The target was a VOC domain-containing protein. Its site spread across several strands, the neighbouring helices and a set of loops, mixing aromatic side chains, exposed backbone and many acidic residues.

Target sequence: MADYFTHFSCLLDVGTPENAARALDLYNRLSEAGASEEPPSEGFLLSIQPEHGGTQLWMHDDVTGDPERLIQFVKRCATEFGLSGRWGFQYANTCSKPRLDGFGGGAHVLDLATGETVDWIYTDGWLDQTLSDEGGPL

The starting design was a 70-residue minibinder with two helices: SKSKYRKLTLQILKQMYGHMMFQMKKLIRKVEKAKGKKKEKAKKKAMKRMMELIQNYLEAVLQYLKDQLQ

Modelled complex:
């Protein structure tokens, strides 16, 4: 039986160590609300990185992750802490067996001030578009 | 053309669809692997998560349509 996985590892700078502590508290509250779910509802693990003055959150999967849960968490941090600028991450999709649909990847960029998606790339969509454009492969 | 922050495009929706379908495959496989008493609970959890994924996609589609009608 094939298993499918999503992997990511990324950072979010929340500006101050106080904001990092508040972000961890938010994460823990969300984890408690979803703790009865299987798998846990957060879809990623979070820790505060000690580098750069303790303002950076490391967010990554454990076995597999949930990009939408990560994105929603970042949006909440941006709203609560008044973050601005762009933030983005990439993710990889894999399968335990070689399958035509068992590989992929994406990337997502947010405007932190508005919470709006700047762009969202997924390799299947990009390939389909690029192969269908006038300049596609011969 | 406008700022990268202004609106969704049909191409972005295509990429969101591909992403969503992969996440759905993950949920389906988790249900297929569940056994015994845990299988019914896994079905309920997977259905809830699949509905959330669909709602996120439909919200994007609706925003795209609103943008086109402006």
């Amino acid at each position: 039986m094939a298993d499918y996985f999503t992997h990511f590892s990324c950072l979010l700078d929340v500006g101050t160590p106080e904001n990092a502590a508040r972000a961890l508290d938010l994460y823990n509250r969300l984890s408690e609300a979803g703790a009865s779910e299987e798998p846990p509802s957060e879809g990623f693990l979070l820790s505060i990185q000690p580098e750069h003055g303790g303002t950076q959150l490391w967010m990554h999967d454990d076995v597999t992750g949930d990009p939408e849960r990560l994105i929603q968490f970042v949006k909440r941090c941006a709203t609560e802490f008044g973050l601005s600028g762009r933030w983005g991450f990439q993710y990889a999709n894999t399968c335990s067996k070689p399958r035509l649909d068992g590989f992929g990847g994406g990337a997502h960029v947010l405007d932190l001030a508005t919470g709006e998606t700047v762009d969202w790339i997924y390799t299947d969509g990009w390939l389909d578009q690029t192969l269908s454009d006038e300049g596609g492969p011969l | 053309s406008k700022s990268k922050y202004r609106k969704l495009t049909l191409q972005i929706l295509k990429q969101m669809y591909g992403h969503m379908m992969f996440q759905m495959k993950k949920l389906i496989r988790k249900v297929e692997k569940a056994k015994g008493k845990k299988k019914e609970k896994a079905k309920k959890k997977a259905m809830k998560r699949m509905m959330e994924l669909i709602q996120n996609y439909l919200e994007a589609v609706l925003q795209y349509l609103k943008d086109q009608l402006q």

All structures and binding effects here were computational predictions, with no experiment behind them. Each mutant was built from the running best and compared with it, and every replacement refers to the binder.

The first mutant, Y5→F with R29→L, left predicted affinity about the same. In the binder's opening loop, F5 settled against target T117, while on the first helix L29 met target Y4. Binder K26, however, lost its packing against target T64. The starting design remained the running best.

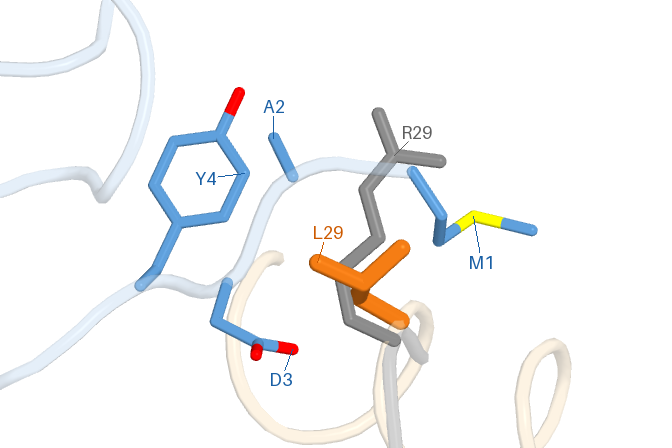
R29→L beside target M1, A2, D3 and Y4, with the old side chain gray, the new one orange and target residues blue. These views use one predicted model apiece and draw its polar contacts as dashes; the text follows the consensus of the predictions, so the two can differ.

With F22→Y, R49→M and Q55→S, the modelled interaction got stronger. On the first helix, Y22 kept the ring's contacts with target Y4, N93 and G102 and added a hydrogen bond to the T94 backbone. On the second, M49 gave up a salt bridge to target D66 but removed a positive charge near target R69, possibly easing repulsion. Position 55 had no lasting contact either way. All three were carried forward, their contributions unseparated.

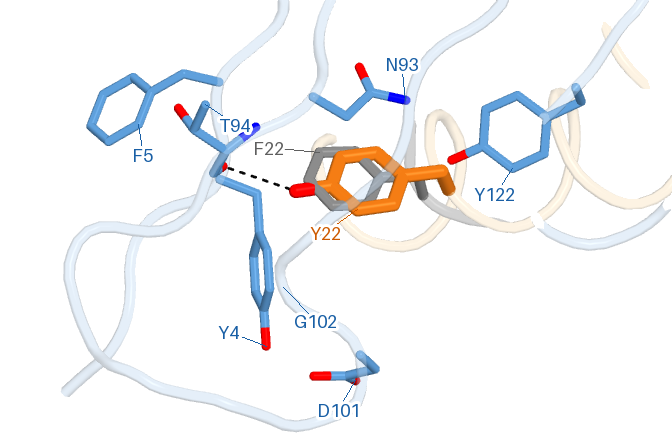
F22→Y among target Y4, N93, T94 and G102.

Pairing K38→Y with K45→L on the second helix was far inferior by the score. No reliable binding arrangement emerged. K38 had rested against target E38, while K45 had formed a salt bridge with target E37 and hydrogen bonds to the P39 and P40 backbone. Removing positive charges beside this acidic loop may have been costly, and the pair was dropped.

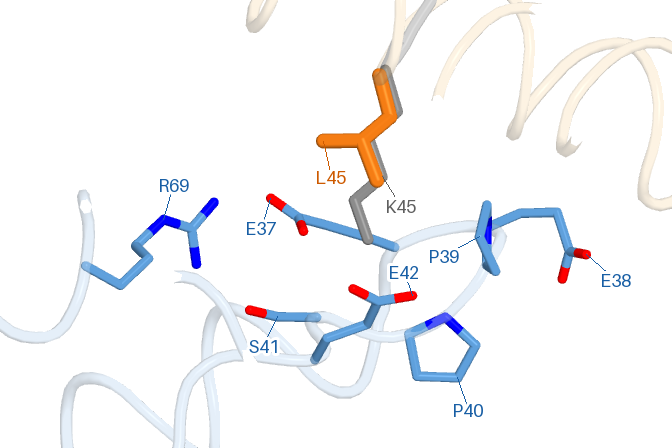
K45→L near target E37, E38, P39 and P40, with the mutant laid onto the earlier design's pose.

Q15→S and Q23→M, both on the first helix, gave higher predicted affinity. Glutamine at 15 had hydrogen-bonded to the backbone of target Y122 and W126; serine bonded to that of W120 and Y122. M23 lost the contacts with target T6 and P67. Meanwhile, binder K4 and R6 gained backbone-to-backbone hydrogen bonds with target T117, suggesting that the shorter serine let this end of the binder sit closer. This became the running best.

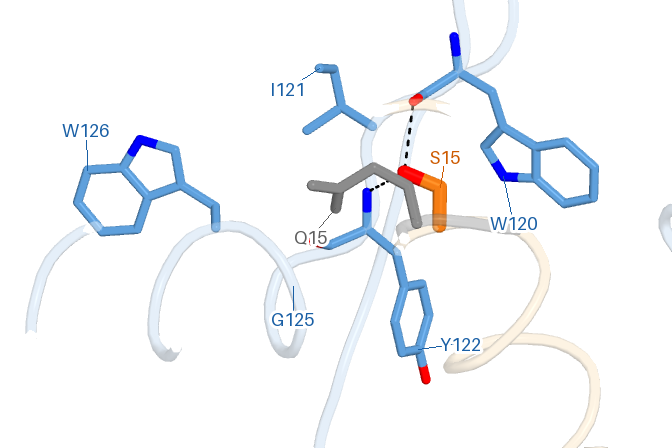
Q15→S against target W120, I121, Y122 and W126.

The score was essentially unchanged by H19→F with K33→R. Midway along the first helix, F19 lost histidine's hydrogen bond to target E68 but lay against P67, E68, Y91 and W120, perhaps trading polar bonding for packing. R33 preserved the salt bridge to target D3. Neither replacement was kept.

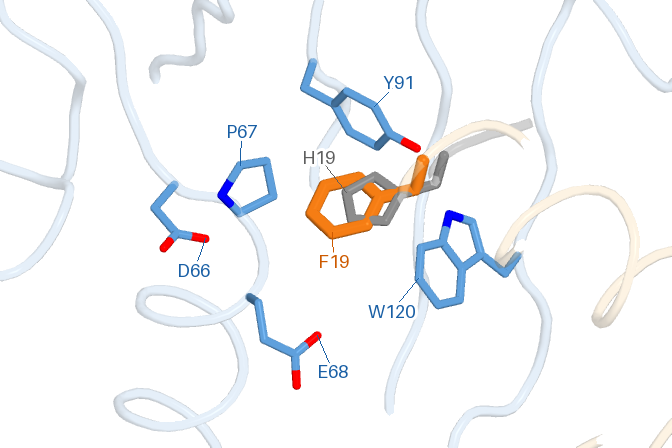
H19→F among target P67, E68, Y91 and W120.

The modelled interaction became much weaker with S15→Q, Y22→F and Y57→F. Q15 reached target G125 and W126 but lost the hydrogen bond to the W120 backbone, and binder Q11 lost its bond to target D119. Without a hydroxyl, F22 could not bond to the backbone of target F5 and T94. Position 57 stayed clear of the target. Either of the first two replacements could explain the decline, and the mutant was discarded.

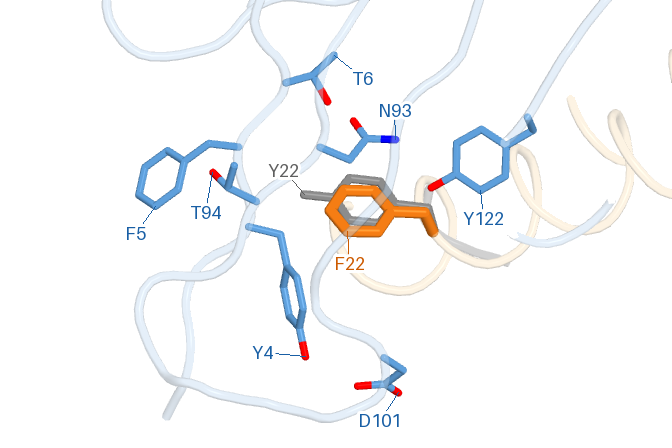
Y22→F near target Y4, F5, N93 and T94.

K2→Y together with K26→R lowered predicted affinity. Position 2, in the opening loop, only grazed the target before and after. R26 reproduced the lysine's contacts with target Y4, T6, E42, T64 and G65. The contacts offered no clear explanation, and the running best stood.

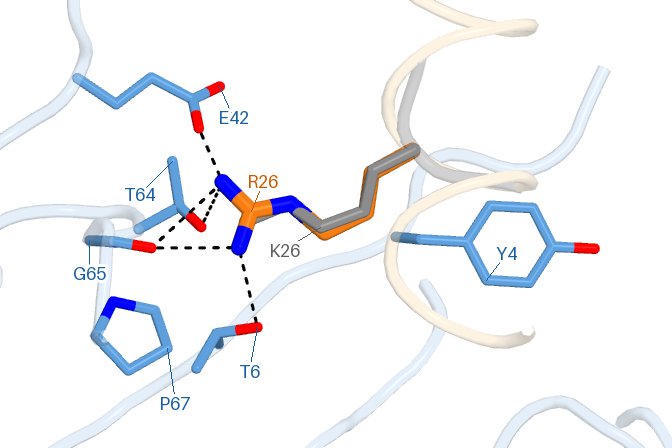
K26→R among target Y4, T6, E42, T64 and G65.

A mutant carrying I12→Q and S15→Q was markedly inferior by the score. Q12 gained a hydrogen bond to target D119, which isoleucine had only brushed. But Q15 again lost the bond to the target's W120 backbone, and the binder's opening loop lost its backbone pairing with target T117. This fitted the idea that a longer residue at 15 disturbed the seating of the helix. Both replacements were set aside.

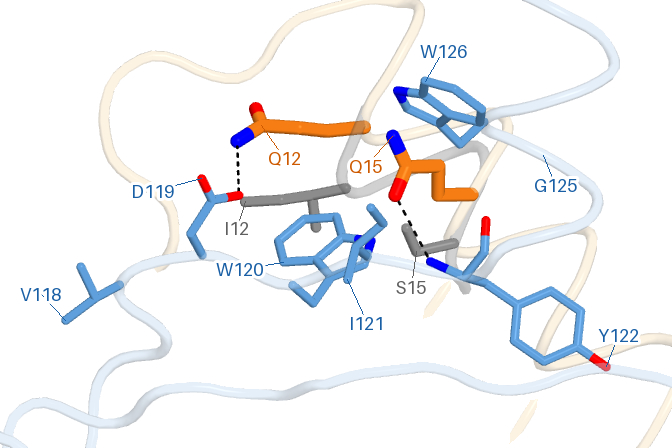
S15→Q and I12→Q beside target D119, W120, I121 and Y122.

Q11→R combined with Y22→F strengthened the modelled interaction. Early in the first helix, R11 turned a hydrogen bond with target D119 into a salt bridge and also touched I121, a natural fit for a long cationic side chain. F22 gave up the tyrosine's hydrogen bonds but lay against target Y4, N93 and G102. The hydroxyl therefore seemed dispensable, casting more suspicion on S15→Q in the earlier triple mutant. The pair was carried forward.

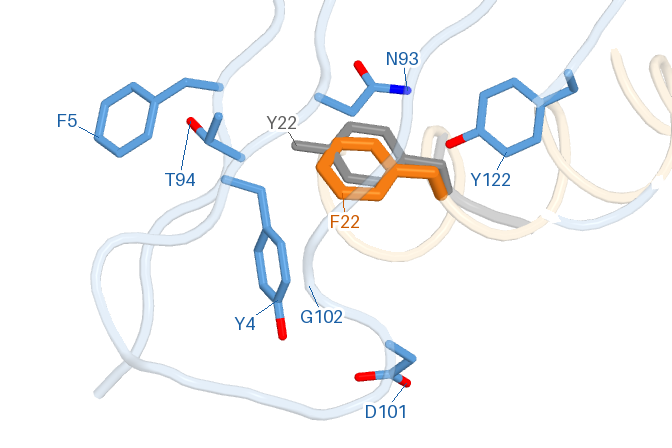
Y22→F beside target Y4, N93, T94 and G102.

Predicted affinity was higher with R6→Q and L53→F. In the opening loop, R6 had formed a salt bridge with target D111, but at the price of lying near positively charged R86. Neutral glutamine hydrogen-bonded to both and kept the backbone bond to target T117, plausibly a better match for a patch of mixed charge. On the second helix, F53 rested against target E68, which leucine had scarcely reached. This mutant became the running best.

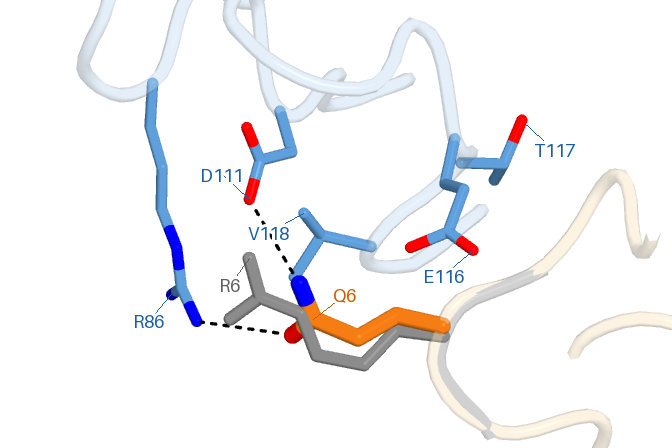
R6→Q near target R86, D111, T117 and V118.

L10→I with S15→N made the modelled interaction far weaker. I10 lost a marginal contact with target Q129. N15 kept serine's backbone hydrogen bonds and added one to target W126, yet no longer nestled against W120. Binder I12 and H19 also lost contact with target D119 and P67, respectively. Fit seemed to matter more here than an extra hydrogen bond, and the mutant was not kept.

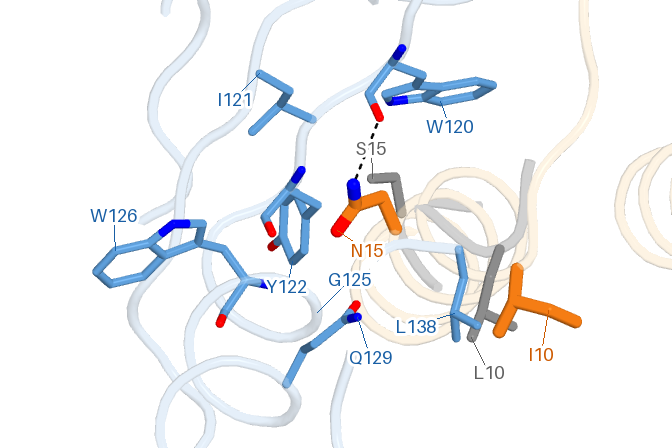
S15→N and L10→I near target W120, Y122, W126 and Q129.

Combining S15→Y, R29→L and K38→E gave much lower predicted affinity. The bulky Y15 spread over the target from W120 to W126 without serine's backbone hydrogen bonds, and binder H19 lost packing against target P67 and E68. L29 forfeited a salt bridge to target D3, while the new glutamate at 38 lost contact with the target's own E38, perhaps through repulsion. Any of these could have contributed, and none was retained.

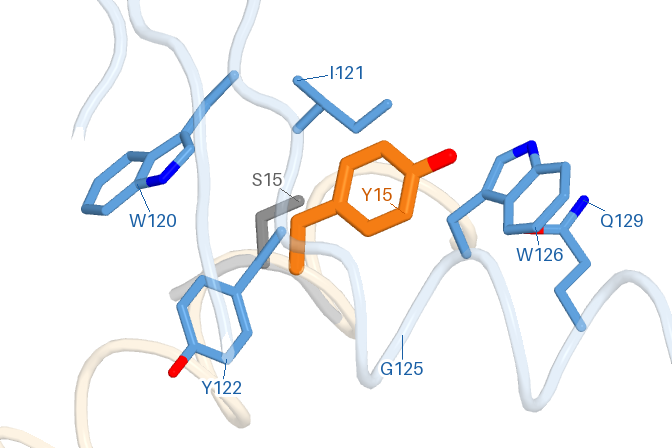
S15→Y against target W120, I121, Y122, G125 and W126.

I12→Y and F22→E together were far inferior by the score. The complex could not be modelled reliably. I12 had lain against target D119, and F22 against Y4, N93, T94 and G102. Tyrosine may have crowded the first spot, while glutamate put a charge where a ring had been enclosed. The running best was unchanged.

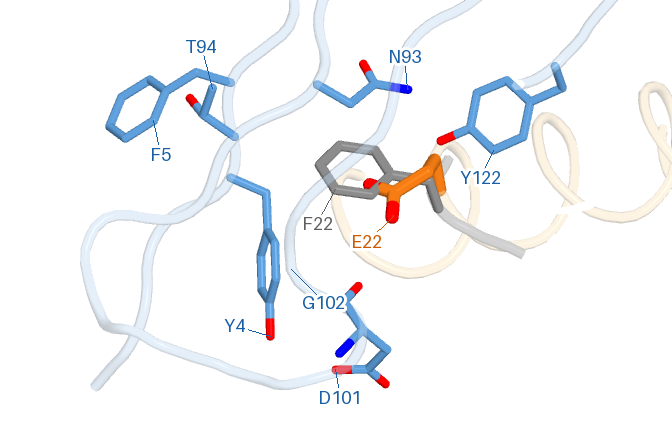
F22→E near target Y4, N93, T94 and G102, with the mutant overlaid on the earlier design's pose.

Predicted affinity held roughly level with Y5→F, I12→V and F22→W. F5 maintained contact with target T117, while the smaller V12 only skimmed D119. W22 kept the phenylalanine's contacts, reached target F103 and hydrogen-bonded to N93, but nearby binder H19 and K25 lost some packing. The site apparently had room for a larger ring, with no net gain in this combination, so nothing was carried forward.

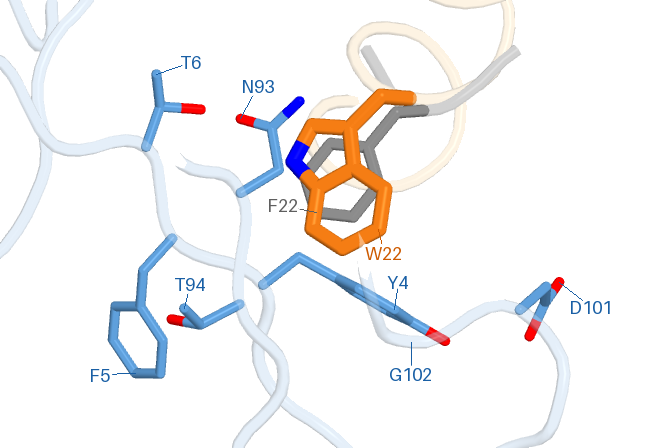
F22→W among target Y4, N93, T94 and G102.

With Y5→M, F22→M and K33→V, the modelled interaction weakened sharply. No dependable placement was found. The replacements removed the ring beside target T117, the ring beside target Y4 and N93, and the side chain that paired with target D3. Flexible methionine may be a poor substitute for a flat ring at 22, although this discarded mutant did not isolate that effect.

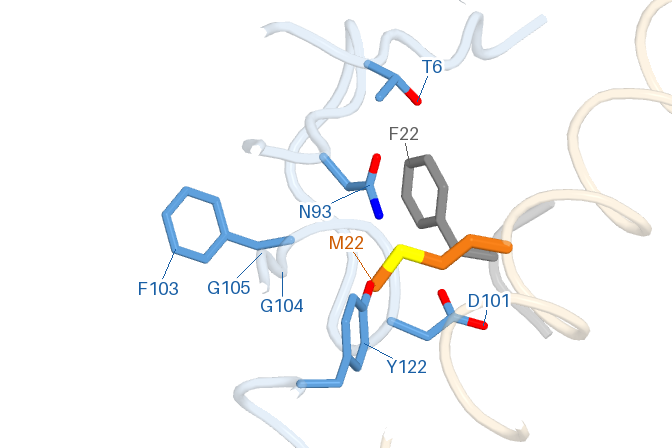
F22→M near target T6, N93, D101 and F103, with the mutant laid onto the earlier design's pose.

L10→E and K26→L brought predicted affinity far lower. E10 made no lasting contact. L26 still touched target Y4 but could not supply lysine's salt bridge to E42 or its hydrogen bonds to T6, T64 and the G65 backbone. The binder shifted, and its opening loop lost contacts with target T117 and D111, suggesting that K26 had anchored the helix. The pair was dropped.

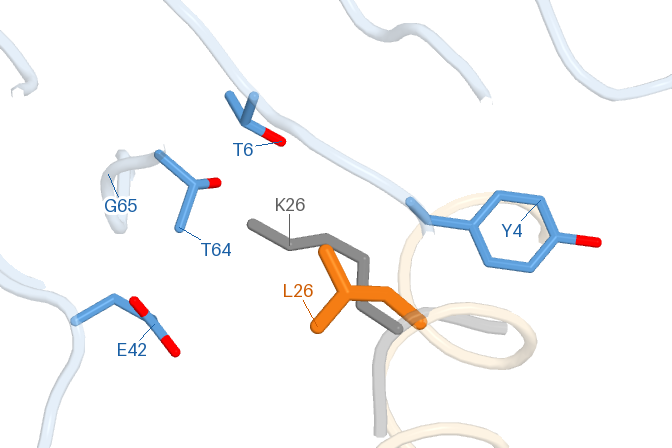
K26→L beside target Y4, T6, E42, T64 and G65.

The mutant with Q6→R and I12→T was inferior by the score. R6 formed salt bridges with target D111 and E116 but again sat near R86. T12 hydrogen-bonded to target D119, while binder R11 lost its salt bridge to that same residue. Renewed repulsion or competition for D119 may have outweighed the new bonds, and the running best stayed.

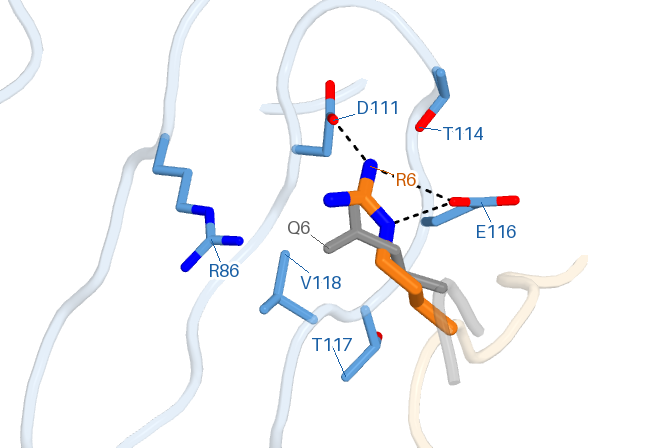
Q6→R near target R86, D111, E116 and T117.

L10→I, K26→L and R29→E left the modelled interaction much weaker. The binder had no trustworthy placement. L10 had been peripheral, but K26 had held a polar network around target T6 and E42, and R29 had paired with target D3. Losing that network while putting a negative charge near D3 was a plausible cause. These replacements were not kept.

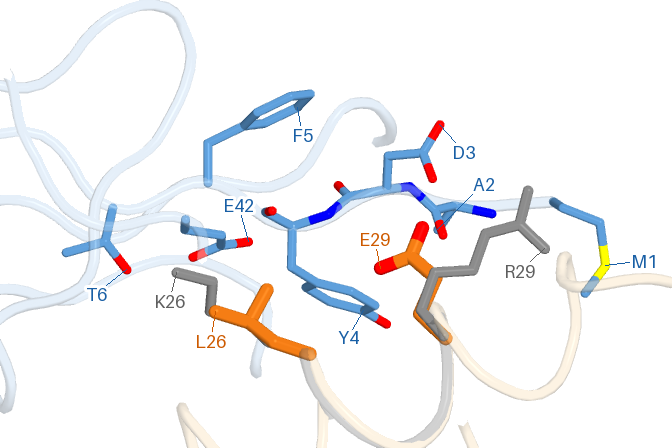
K26→L and R29→E near target D3, Y4, T6 and E42, with the mutant overlaid on the earlier design's pose.

The overall best was the mutant that introduced R6→Q and L53→F. It also carried Q11→R, Q15→S, Q23→M, R49→M and Q55→S, with position 22 back at phenylalanine. It was far superior to the start by the score, and its interface was predicted with confidence.

Final sequence: SKSKYQKLTLRILKSMYGHMMFMMKKLIRKVEKAKGKKKEKAKKKAMKMMMEFISNYLEAVLQYLKDQLQ

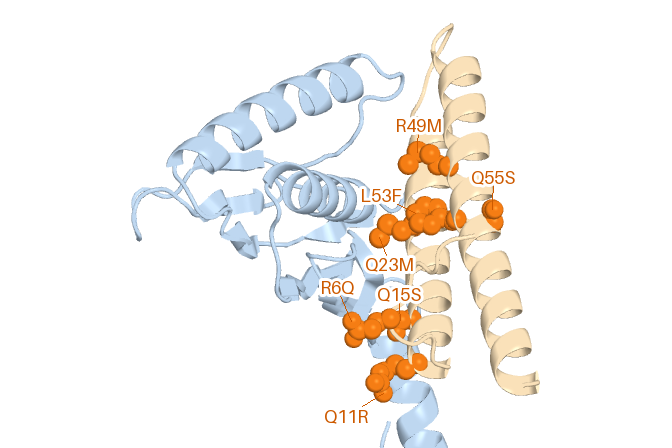
The final complex, with the target pale blue, the binder pale orange and side chains that differ from the start shown as orange spheres.

The predictions favored an interface carried mainly by the binder's first helix and opening loop, though replacements always came in groups, so each preference was an inference. Position 15 suited a small serine bonded to the backbone of target W120 and Y122. Position 22 suited an aromatic ring against target Y4 and N93, with phenylalanine, tyrosine and tryptophan all accommodated. Between them, histidine or phenylalanine at 19 lay against target P67, E68, Y91 and W120. In the loop, neutral glutamine at 6 bridged target R86 and D111 while the backbone paired with T117.

Around these, the predictions favored positive side chains facing the target's acids: binder R11 with D119, K26 with E42, R29 and K33 with D3, and K45 with E37. They argued against enlarging position 15, removing the ring at 22, making 26 or 45 hydrophobic, putting acidic residues at 29 or 38, and placing arginine beside target R86 or R69.